The target is a hydrogenase maturation protease from Thermoplasmata, possibly a single domain of it: MSKIIVGVGNPLLGNDGIGIIIADMLRDMFKDIYYDIKIESSMAGGIEICEMIAGFDFAIIIDAYMGENEGNVRELSIDEYEGRVSHDVNFASAYNTLKNYIKMPELRIIGIEISDVDFGEISEEVKKAIPVVLNKIEEIMREKNACRES

The starting nanobody, numbered sequentially like the target, is: QVQLQESGGGLVQTGGSLRLSCKASGRTSILKELAWSRQAPGKQREFVASIKVRNGGTYYSGSVKGRFTVSRDNAKETVYLQMNDLKPEDSAVYYCAALRVLYPGYSYENTIYWGRGTQVTVSS

The two are predicted to dock like this:
């Protein structure tokens, strides 16, 4: 089972860099544990992310989304996940269209709620989300390895 | 519709000082934050310092805190970076950046303006 994790964000924009930070941490955590997983970082919009994950069996997207409860962690459905609009196409539209023509992965989306975007480092509230996201991803990875059924 | 022009780069000895300037022009009323970033050869562009337009709040990366000071002159539409106690590791192209007021679902094309950069070289 080929797997990819994509951390999405802009590392120059404070809280919006959280997906990138988590991807970097996962790369260190998983390097001696999982050998069948690719971990990528991207600042791109929905079409590029769809191209990046195409052909994999399983994908996790880690991205920030705007809201009032900074630091909240949720698993998002594809319909809830707008992603980063690219060429007037959001992620869900691109994924659902491509799924009809090429292999697209089973998809899990981990969202981190942020209240604003500014230059600098992530806020203390968003830092508190890091262990929550890491634990969730480890749980998903255990599920995918334990759920190898014939 | 926002243009950023950096100036003040150059060659300086270790321990020396430089002051960078960035003049903003065009539709500057939509800007919420101005910043400096830098990129050394073969490295990723990194955040250096920022200043919020509304309240003047400043933020610094850990590598420059205590040595660099960002400030702004509203009348001149200019942001400054005072760099003191410079080290060879500070050598980079320094970019001015401006962040506009954001919409839900923003993208890079709609949110950040970049200057062309100014070279800072710190010799040992």
């Amino acid at each position: 089972m080929s797997k990819i994790i994509v951390g999405v964000g802009n590392p120059l924009l404070g809280n919006d860099g959280i997906g990138i930070i988590i991807a970097d941490m996962l790369r260190d955590m998983f390097k001696d544990i999982y050998y069948d997983i690719k971990i990528e970082s991207s600042m791109a919009g929905g079409i590029e992310i769809c191209e990046m994950i195409a052909g994999f069996d399983f994908a996790i997207i880690i991205d920030a989304y705007m809201g009032e409860n900074e630091g909240n962690v949720r698993e998002l459905s594809i319909d809830e996940y707008e992603g980063r609009v690219s060429h007037d196409v959001n992620f869900a539209s691109a994924y659902n269209t491509l799924k009809n023509y090429i292999k697209m992965p089973e998809l899990r989306i981990i969202g981190i709620e942020i209240s604003d975007v500014d230059f600098g480092e992530i806020s203390e509230e968003v830092k508190k989300a890091i262990p929550v996201v890491l634990n969730k991803i480890e749980e998903i990875m255990r599920e995918k390895n334990a759920c190898r059924e014939s | 519709q926002v243009q950023l022009q950096e100036s003040g780069g150059g060659l300086v000895q270790t321990g020396g000082s430089l002051r960078l300037s960035c003049k903003a022009s065009g539709r500057t009323s939509i800007l919420k934050e101005l910043a400096w970033s830098r990129q050394a050869p073969g490295k990723q562009r990194e955040f250096v310092a920022s200043i919020k337009v509304r309240n003047g709040g400043t933020y610094y990366s850990g590598s420059v805190k205590g040595r660099f000071t960002v400030s702004r002159d509203n009348a001149k539409e200019t942001v400054y970076l005072q760099m003191n106690d410079l080290k060879p590791e500070d050598s980079a192209v320094y970019y001015c950046a401006a962040l506009r007021v954001l919409y839900p679902g923003y993208s890079y094309e709609n949110t950040i303006y970049w200057g062309r950069g100014t070279q800072v070289t710190v010799s040992s």

Every structure and binding outcome described here comes from computation, and none has been measured.

## Round 1: Leu34

If the binder takes on Leu34→Gly, its engagement with the target will likely be preserved. This CDR1 leucine only grazes the target's Phe119, as does the glycine, so the side chain appears to add little to the interface. The starting design remains the parent, the design on which the next swap is made.

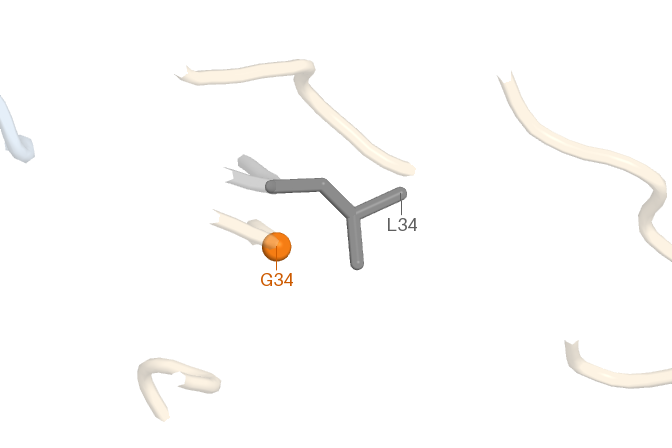
Leu34→Gly, with no target residue near enough to draw; in close-ups, old side chains are gray, new ones orange and target residues blue. Each close-up shows one of several predicted models, with close polar atoms joined by dashes; only those that persist from model to model count as bonds in the text.

## Round 2: Lys32, Ala35 and Leu102

A variant combining Lys32→Tyr, Ala35→Val and Leu102→Ile is predicted to associate less readily than the parent. In CDR1, Lys32 forms a salt bridge with the target's Asp116 and a hydrogen bond to the Val117 backbone, while Ala35 rests against Phe119. Leu102 in CDR3 meets the target's Val117. The variant cannot be placed reliably and is dropped. Lost charge or altered packing could be responsible, but the swaps cannot be separated.

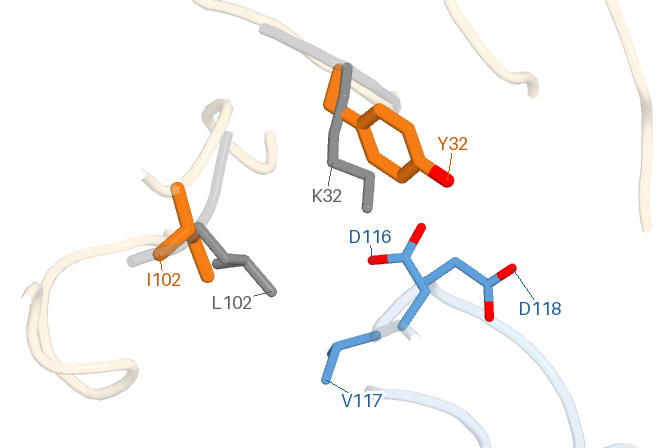
Lys32→Tyr and Leu102→Ile laid onto the parent's pose, beside target Asp116, Val117 and Asp118.

## Round 3: Ala35

Ala35→Arg is predicted to be unfavorable. The alanine's methyl group touches the ring of the target's Phe119, and a long, charged side chain probably finds neither room nor a partner there. No dependable binding mode emerges, and the parent stays.

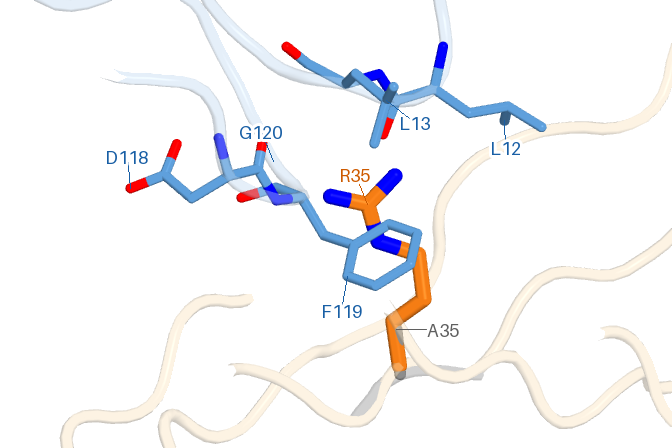
Ala35→Arg laid onto the parent's pose, near target Leu12, Leu13 and Phe119.

## Round 4: Ala98

Built from the same parent, the Ala98→Trp variant is expected to be the weaker binder. This CDR3 alanine hardly reaches the target's Phe119, so lost contact is an unlikely explanation. The bulky indole may instead disturb the base of the loop. The modelled complex is uncertain, and the swap is discarded.

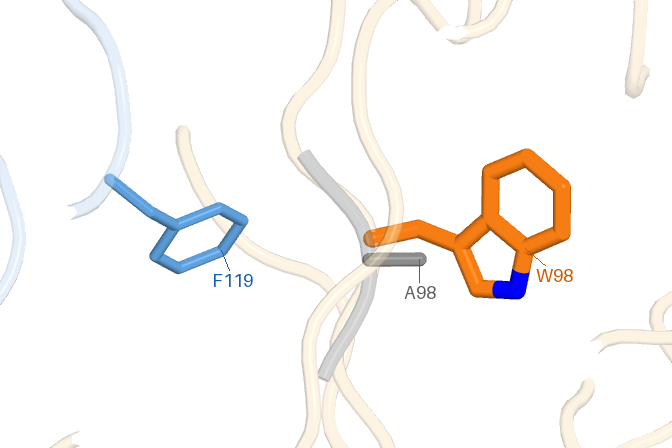
Ala98→Trp beside target Phe119.

## Round 5: Ile112

With Ile112→Asn, engagement will likely be impaired. This CDR3 isoleucine lies against both Leu13 and Phe119 of the target. A polar amide is presumably a poor match for these hydrophobic partners, although the variant's placement is too doubtful to show its contacts. Isoleucine is retained.

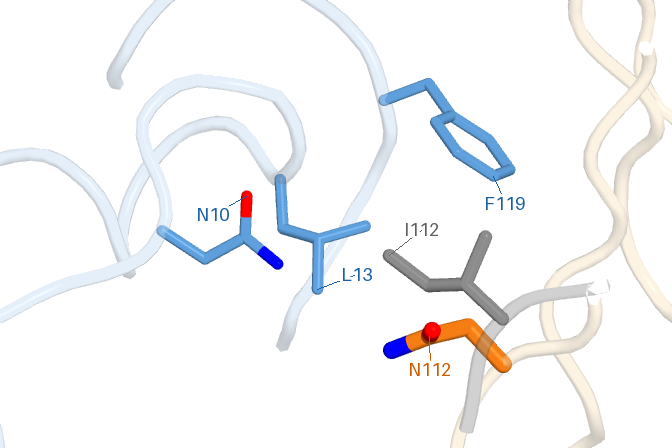
Ile112→Asn with target Asn10, Leu13 and Phe119.

## Round 6: Leu99

The Leu99→Asp variant is predicted to associate less readily than the parent. From CDR3, Leu99 touches the target's Leu13, Asp118 and Phe119. Aspartate probably fails to reproduce the leucine's nonpolar fit, and it would also bring a negative charge near Asp118. The variant has no reliable pose and is set aside.

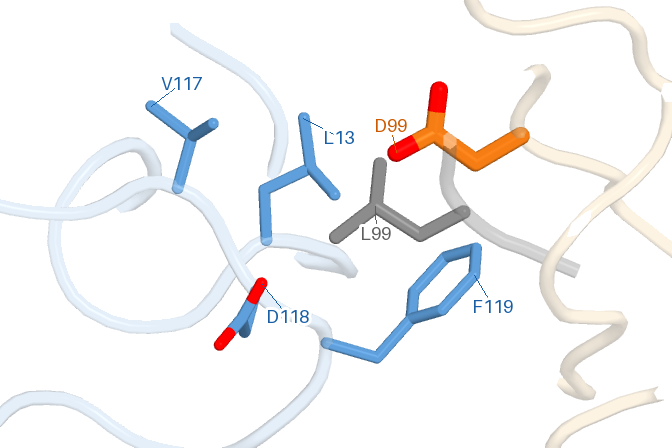
Leu99→Asp with target Leu13, Val117, Asp118 and Phe119.

## Round 7: Ala97

The predicted effect of Ala97→Arg is unfavorable. At the start of CDR3, Ala97 is another small residue in contact with the target's Phe119. Arginine plausibly crowds the space that the ring occupies, though the resulting complex is too uncertain to confirm this. The parent is unchanged.

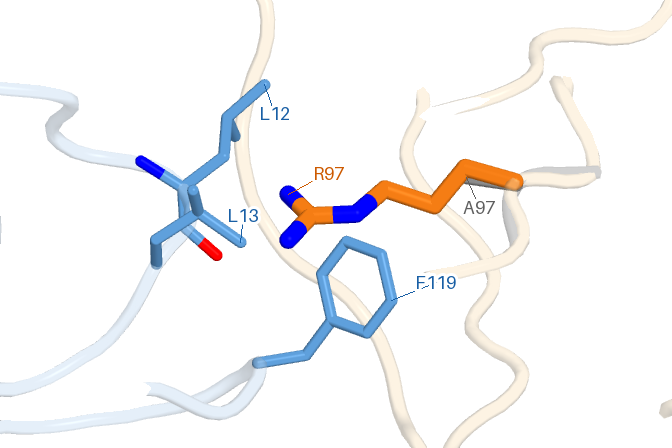
Ala97→Arg laid onto the parent's pose, near target Leu12, Leu13 and Phe119.

## Round 8: Ala97

The Ala97→Ser variant is modelled as neither stronger nor weaker than the parent. Serine is close to alanine in size, which suggests that staying small beside the target's Phe119 matters more here than staying strictly nonpolar. The inference is tentative, because this variant also lacks a trustworthy pose. Alanine is kept.

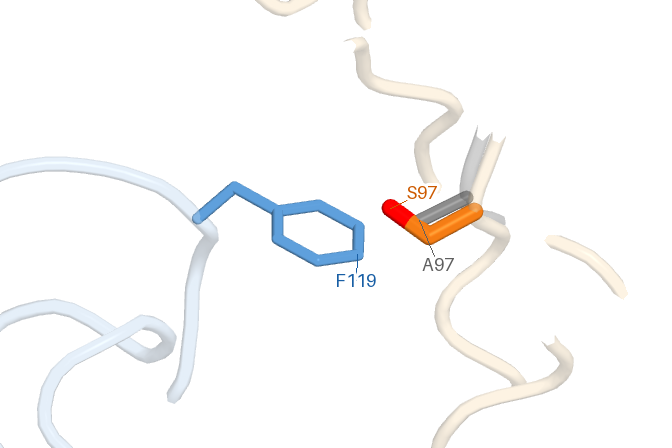
Ala97→Ser beside target Phe119.

## Round 9: Lys32, Ser50 and Tyr108

If the binder takes on Lys32→Asp, Ser50→Thr and Tyr108→Glu, engagement will likely be impaired. The first swap reverses the charge paired with the target's Asp116, the second enlarges a CDR2 residue touching Phe119, and the third replaces a CDR3 ring that just brushes Met43. Repulsion from the acidic target loop is plausible, but no swap is isolated and the variant's placement is unresolved. None is carried forward.

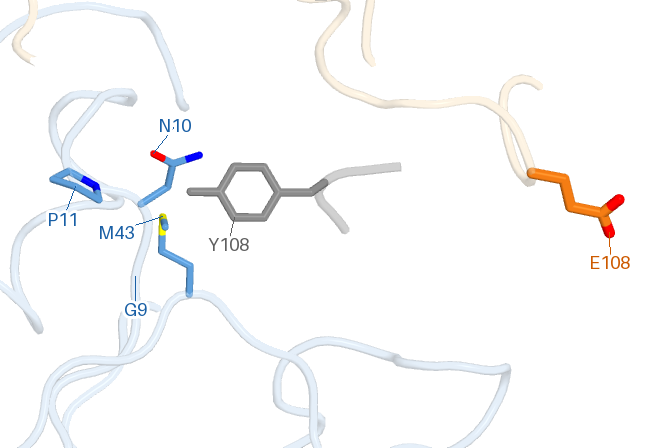
Tyr108→Glu laid onto the parent's pose, near target Gly9, Asn10, Pro11 and Met43.

## Round 10: Leu99

With Leu99→Ile, the binder is expected to associate less readily. Isoleucine has the same size and a similar hydrophobicity, but branches closer to the backbone. The fit against the target's Leu13, Asp118 and Phe119 therefore seems to depend on shape. No convincing complex is obtained, and leucine stays.

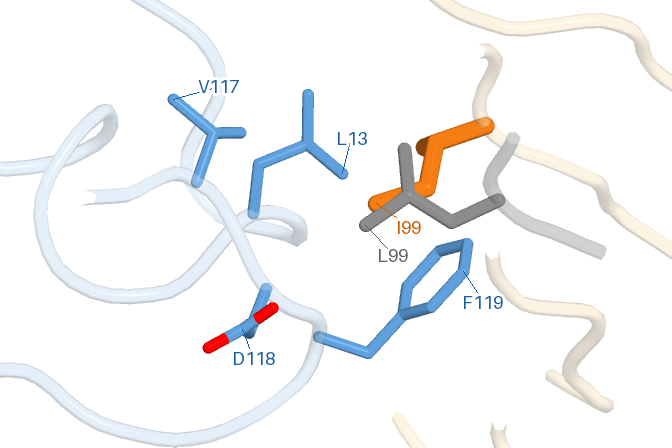
Leu99→Ile with target Leu13, Val117, Asp118 and Phe119.

## Round 11: Lys52

Lys52→Arg is predicted to be favorable. The CDR2 lysine forms a salt bridge with the target's Asp118. Arginine keeps that bridge and also presses against the aspartate, perhaps because its flat guanidinium group offers a broader surface. Elsewhere, the binder's Tyr108 gains contact with the target's His87, which may contribute. This variant becomes the parent.

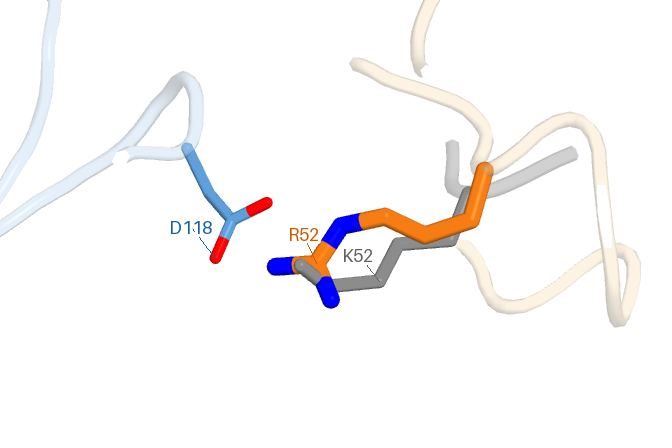
Lys52→Arg beside target Asp118.

## Round 12: Tyr103

Built from the Arg52 parent, the Tyr103→His variant is predicted to be the weaker binder, and its position on the target is uncertain. This CDR3 tyrosine has no consistent target contact in the parent, so the contacts do not explain the result. The swap is dropped.

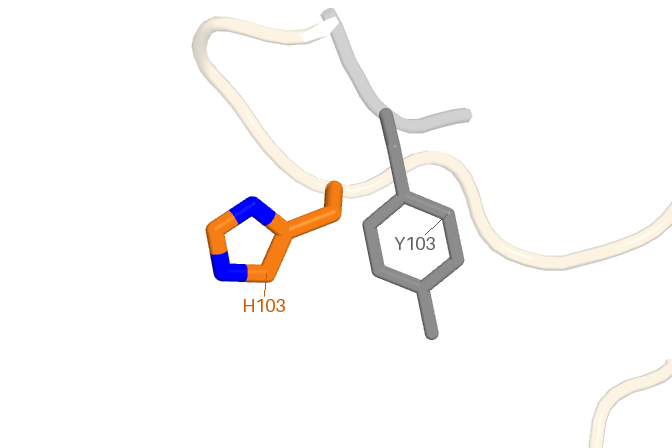
Tyr103→His laid onto the parent's pose, with no target residue near enough to draw.

## Round 13: Leu99

If the binder takes on Leu99→Tyr, engagement will likely be impaired. The ring may be too large for the space beside the target's Leu13, Asp118 and Phe119, though no reliable pose shows this. With aspartate, isoleucine and tyrosine all disfavored, the simplest reading is that the site suits leucine's particular shape. The parent stands.

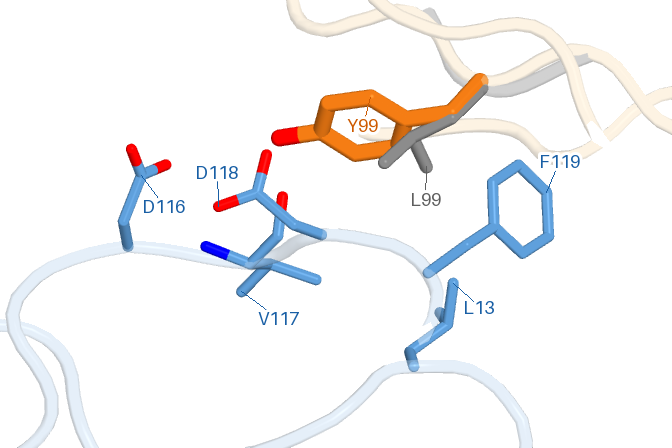
Leu99→Tyr laid onto the parent's pose, near target Leu13, Asp118 and Phe119.

## Round 14: Arg52, Pro104 and Tyr106

A variant combining Arg52→Lys, Pro104→Ser and Tyr106→Met is predicted to associate far more readily than the parent. The restored lysine keeps the salt bridge to the target's Asp118 but gives up arginine's extra packing. In CDR3, Pro104 has no stable contact, whereas Ser104 lightly touches the target's Glu82. Tyr106 only skims the target's Ser86 and His87, whereas Met106 lies against Tyr65 and Leu76 and forms a backbone-to-backbone hydrogen bond with Met66, on a target strand.

The pose shifts as well. The binder's Val101, Tyr103 and Ser107 gain contacts with the target's Val117, Met66 and Glu82, respectively. Meanwhile, the binder's Leu102 leaves Val117, and its Tyr108 leaves Leu13 and His87. Removing proline may free the loop to rearrange while flexible methionine settles on a hydrophobic patch, but no single swap can take the credit. All three pass into the new parent.

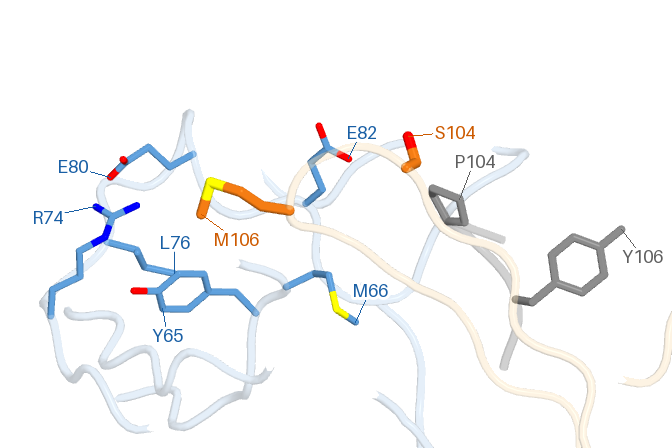
Tyr106→Met and Pro104→Ser, with the old binder laid onto the new pose, near target Tyr65, Met66, Leu76 and Glu82.

## Round 15: Asn110

The predicted effect of Asn110→Pro is favorable. This CDR3 asparagine touches the target's Leu13 and hydrogen-bonds to Asp16, and proline keeps only the Leu13 contact. The binder's Glu109 gains packing against the target's Arg84, while its Ser107 loses packing against Glu82. Proline's nonpolar ring may suit Leu13 and steady the loop enough to outweigh the lost hydrogen bond. The variant becomes the parent.

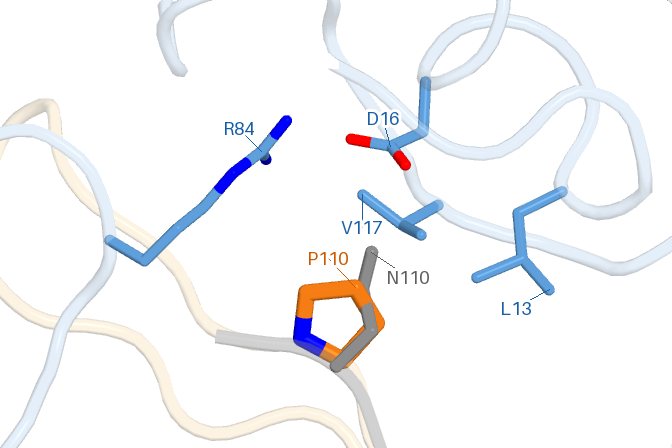
Asn110→Pro with target Leu13, Asp16, Arg84 and Val117.

## Round 16: Glu33, Ala35 and Glu109

The variant carrying Glu33→Trp, Ala35→Ile and Glu109→Ile is predicted to be a far weaker binder than the parent. Although CDR1's Glu33 sits near the like charge of the target's Asp118, it packs against that residue and Phe119 and hydrogen-bonds to the Phe119 backbone. Ala35 also touches Phe119, while Glu109 in CDR3 meets the target's Arg84 and Val85. Added bulk around Phe119 is a plausible cause, but the swaps are confounded and the variant cannot be positioned with confidence. It is discarded.

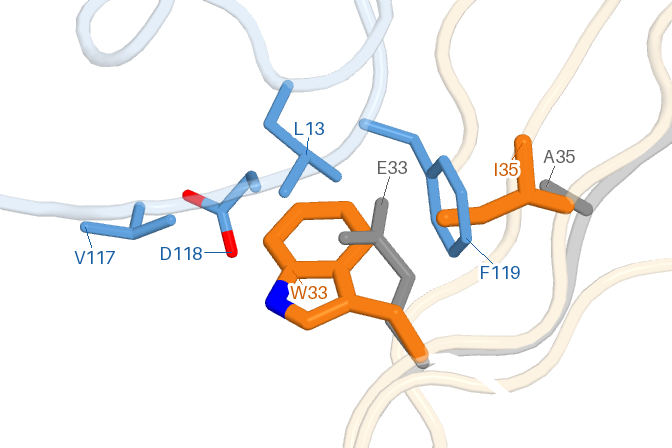
Glu33→Trp and Ala35→Ile laid onto the parent's pose, near target Leu13, Val117, Asp118 and Phe119.

## What the predictions favor

The best design is the round 15 variant, which differs from the start by Pro104→Ser, Tyr106→Met and Asn110→Pro. It is predicted to bind far better than the start, with a confidently modelled interface.

Its sequence is: QVQLQESGGGLVQTGGSLRLSCKASGRTSILKELAWSRQAPGKQREFVASIKVRNGGTYYSGSVKGRFTVSRDNAKETVYLQMNDLKPEDSAVYYCAALRVLYSGMSYEPTIYWGRGTQVTVSS

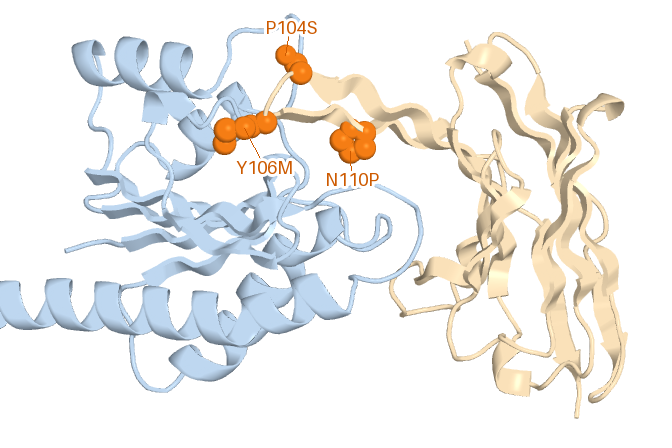
The final complex, with the target pale blue, the binder pale orange and the side chains that differ from the start as orange spheres.

The predictions favor a close fit around the target's Phe119. The binder provides it with small side chains at 35, 50 and 97, hydrophobic Phe47, Leu99 and Ile112, and the packing and backbone-directed hydrogen bond of Glu33. Beside this site, positive residues at binder positions 32 and 52 pair with the target's Asp118. Framework Arg45 and Trp114 cover the target's Leu12.

The predictions also favor a CDR3 that reaches the target's strand around Tyr65 and Met66 and its loop from Glu82 to Val85. Ser104 and Met106 are favored as a pair, Tyr103 meets the target's Met66, and Pro110 rests on Leu13. The binder's Tyr108, peripheral at the start, now nestles among the target's Ala64, Tyr65, Met66, Ile114 and Val117, with hydrogen bonds to Asp16, Arg84 and the Val85 backbone.

In the binder, the predictions argue against large side chains at 35, 97 and 98, a polar replacement for Ile112, histidine at 103, and even a conservative change to Leu99. Removing the positive charge at 32 also looks risky, although it is only examined alongside other swaps.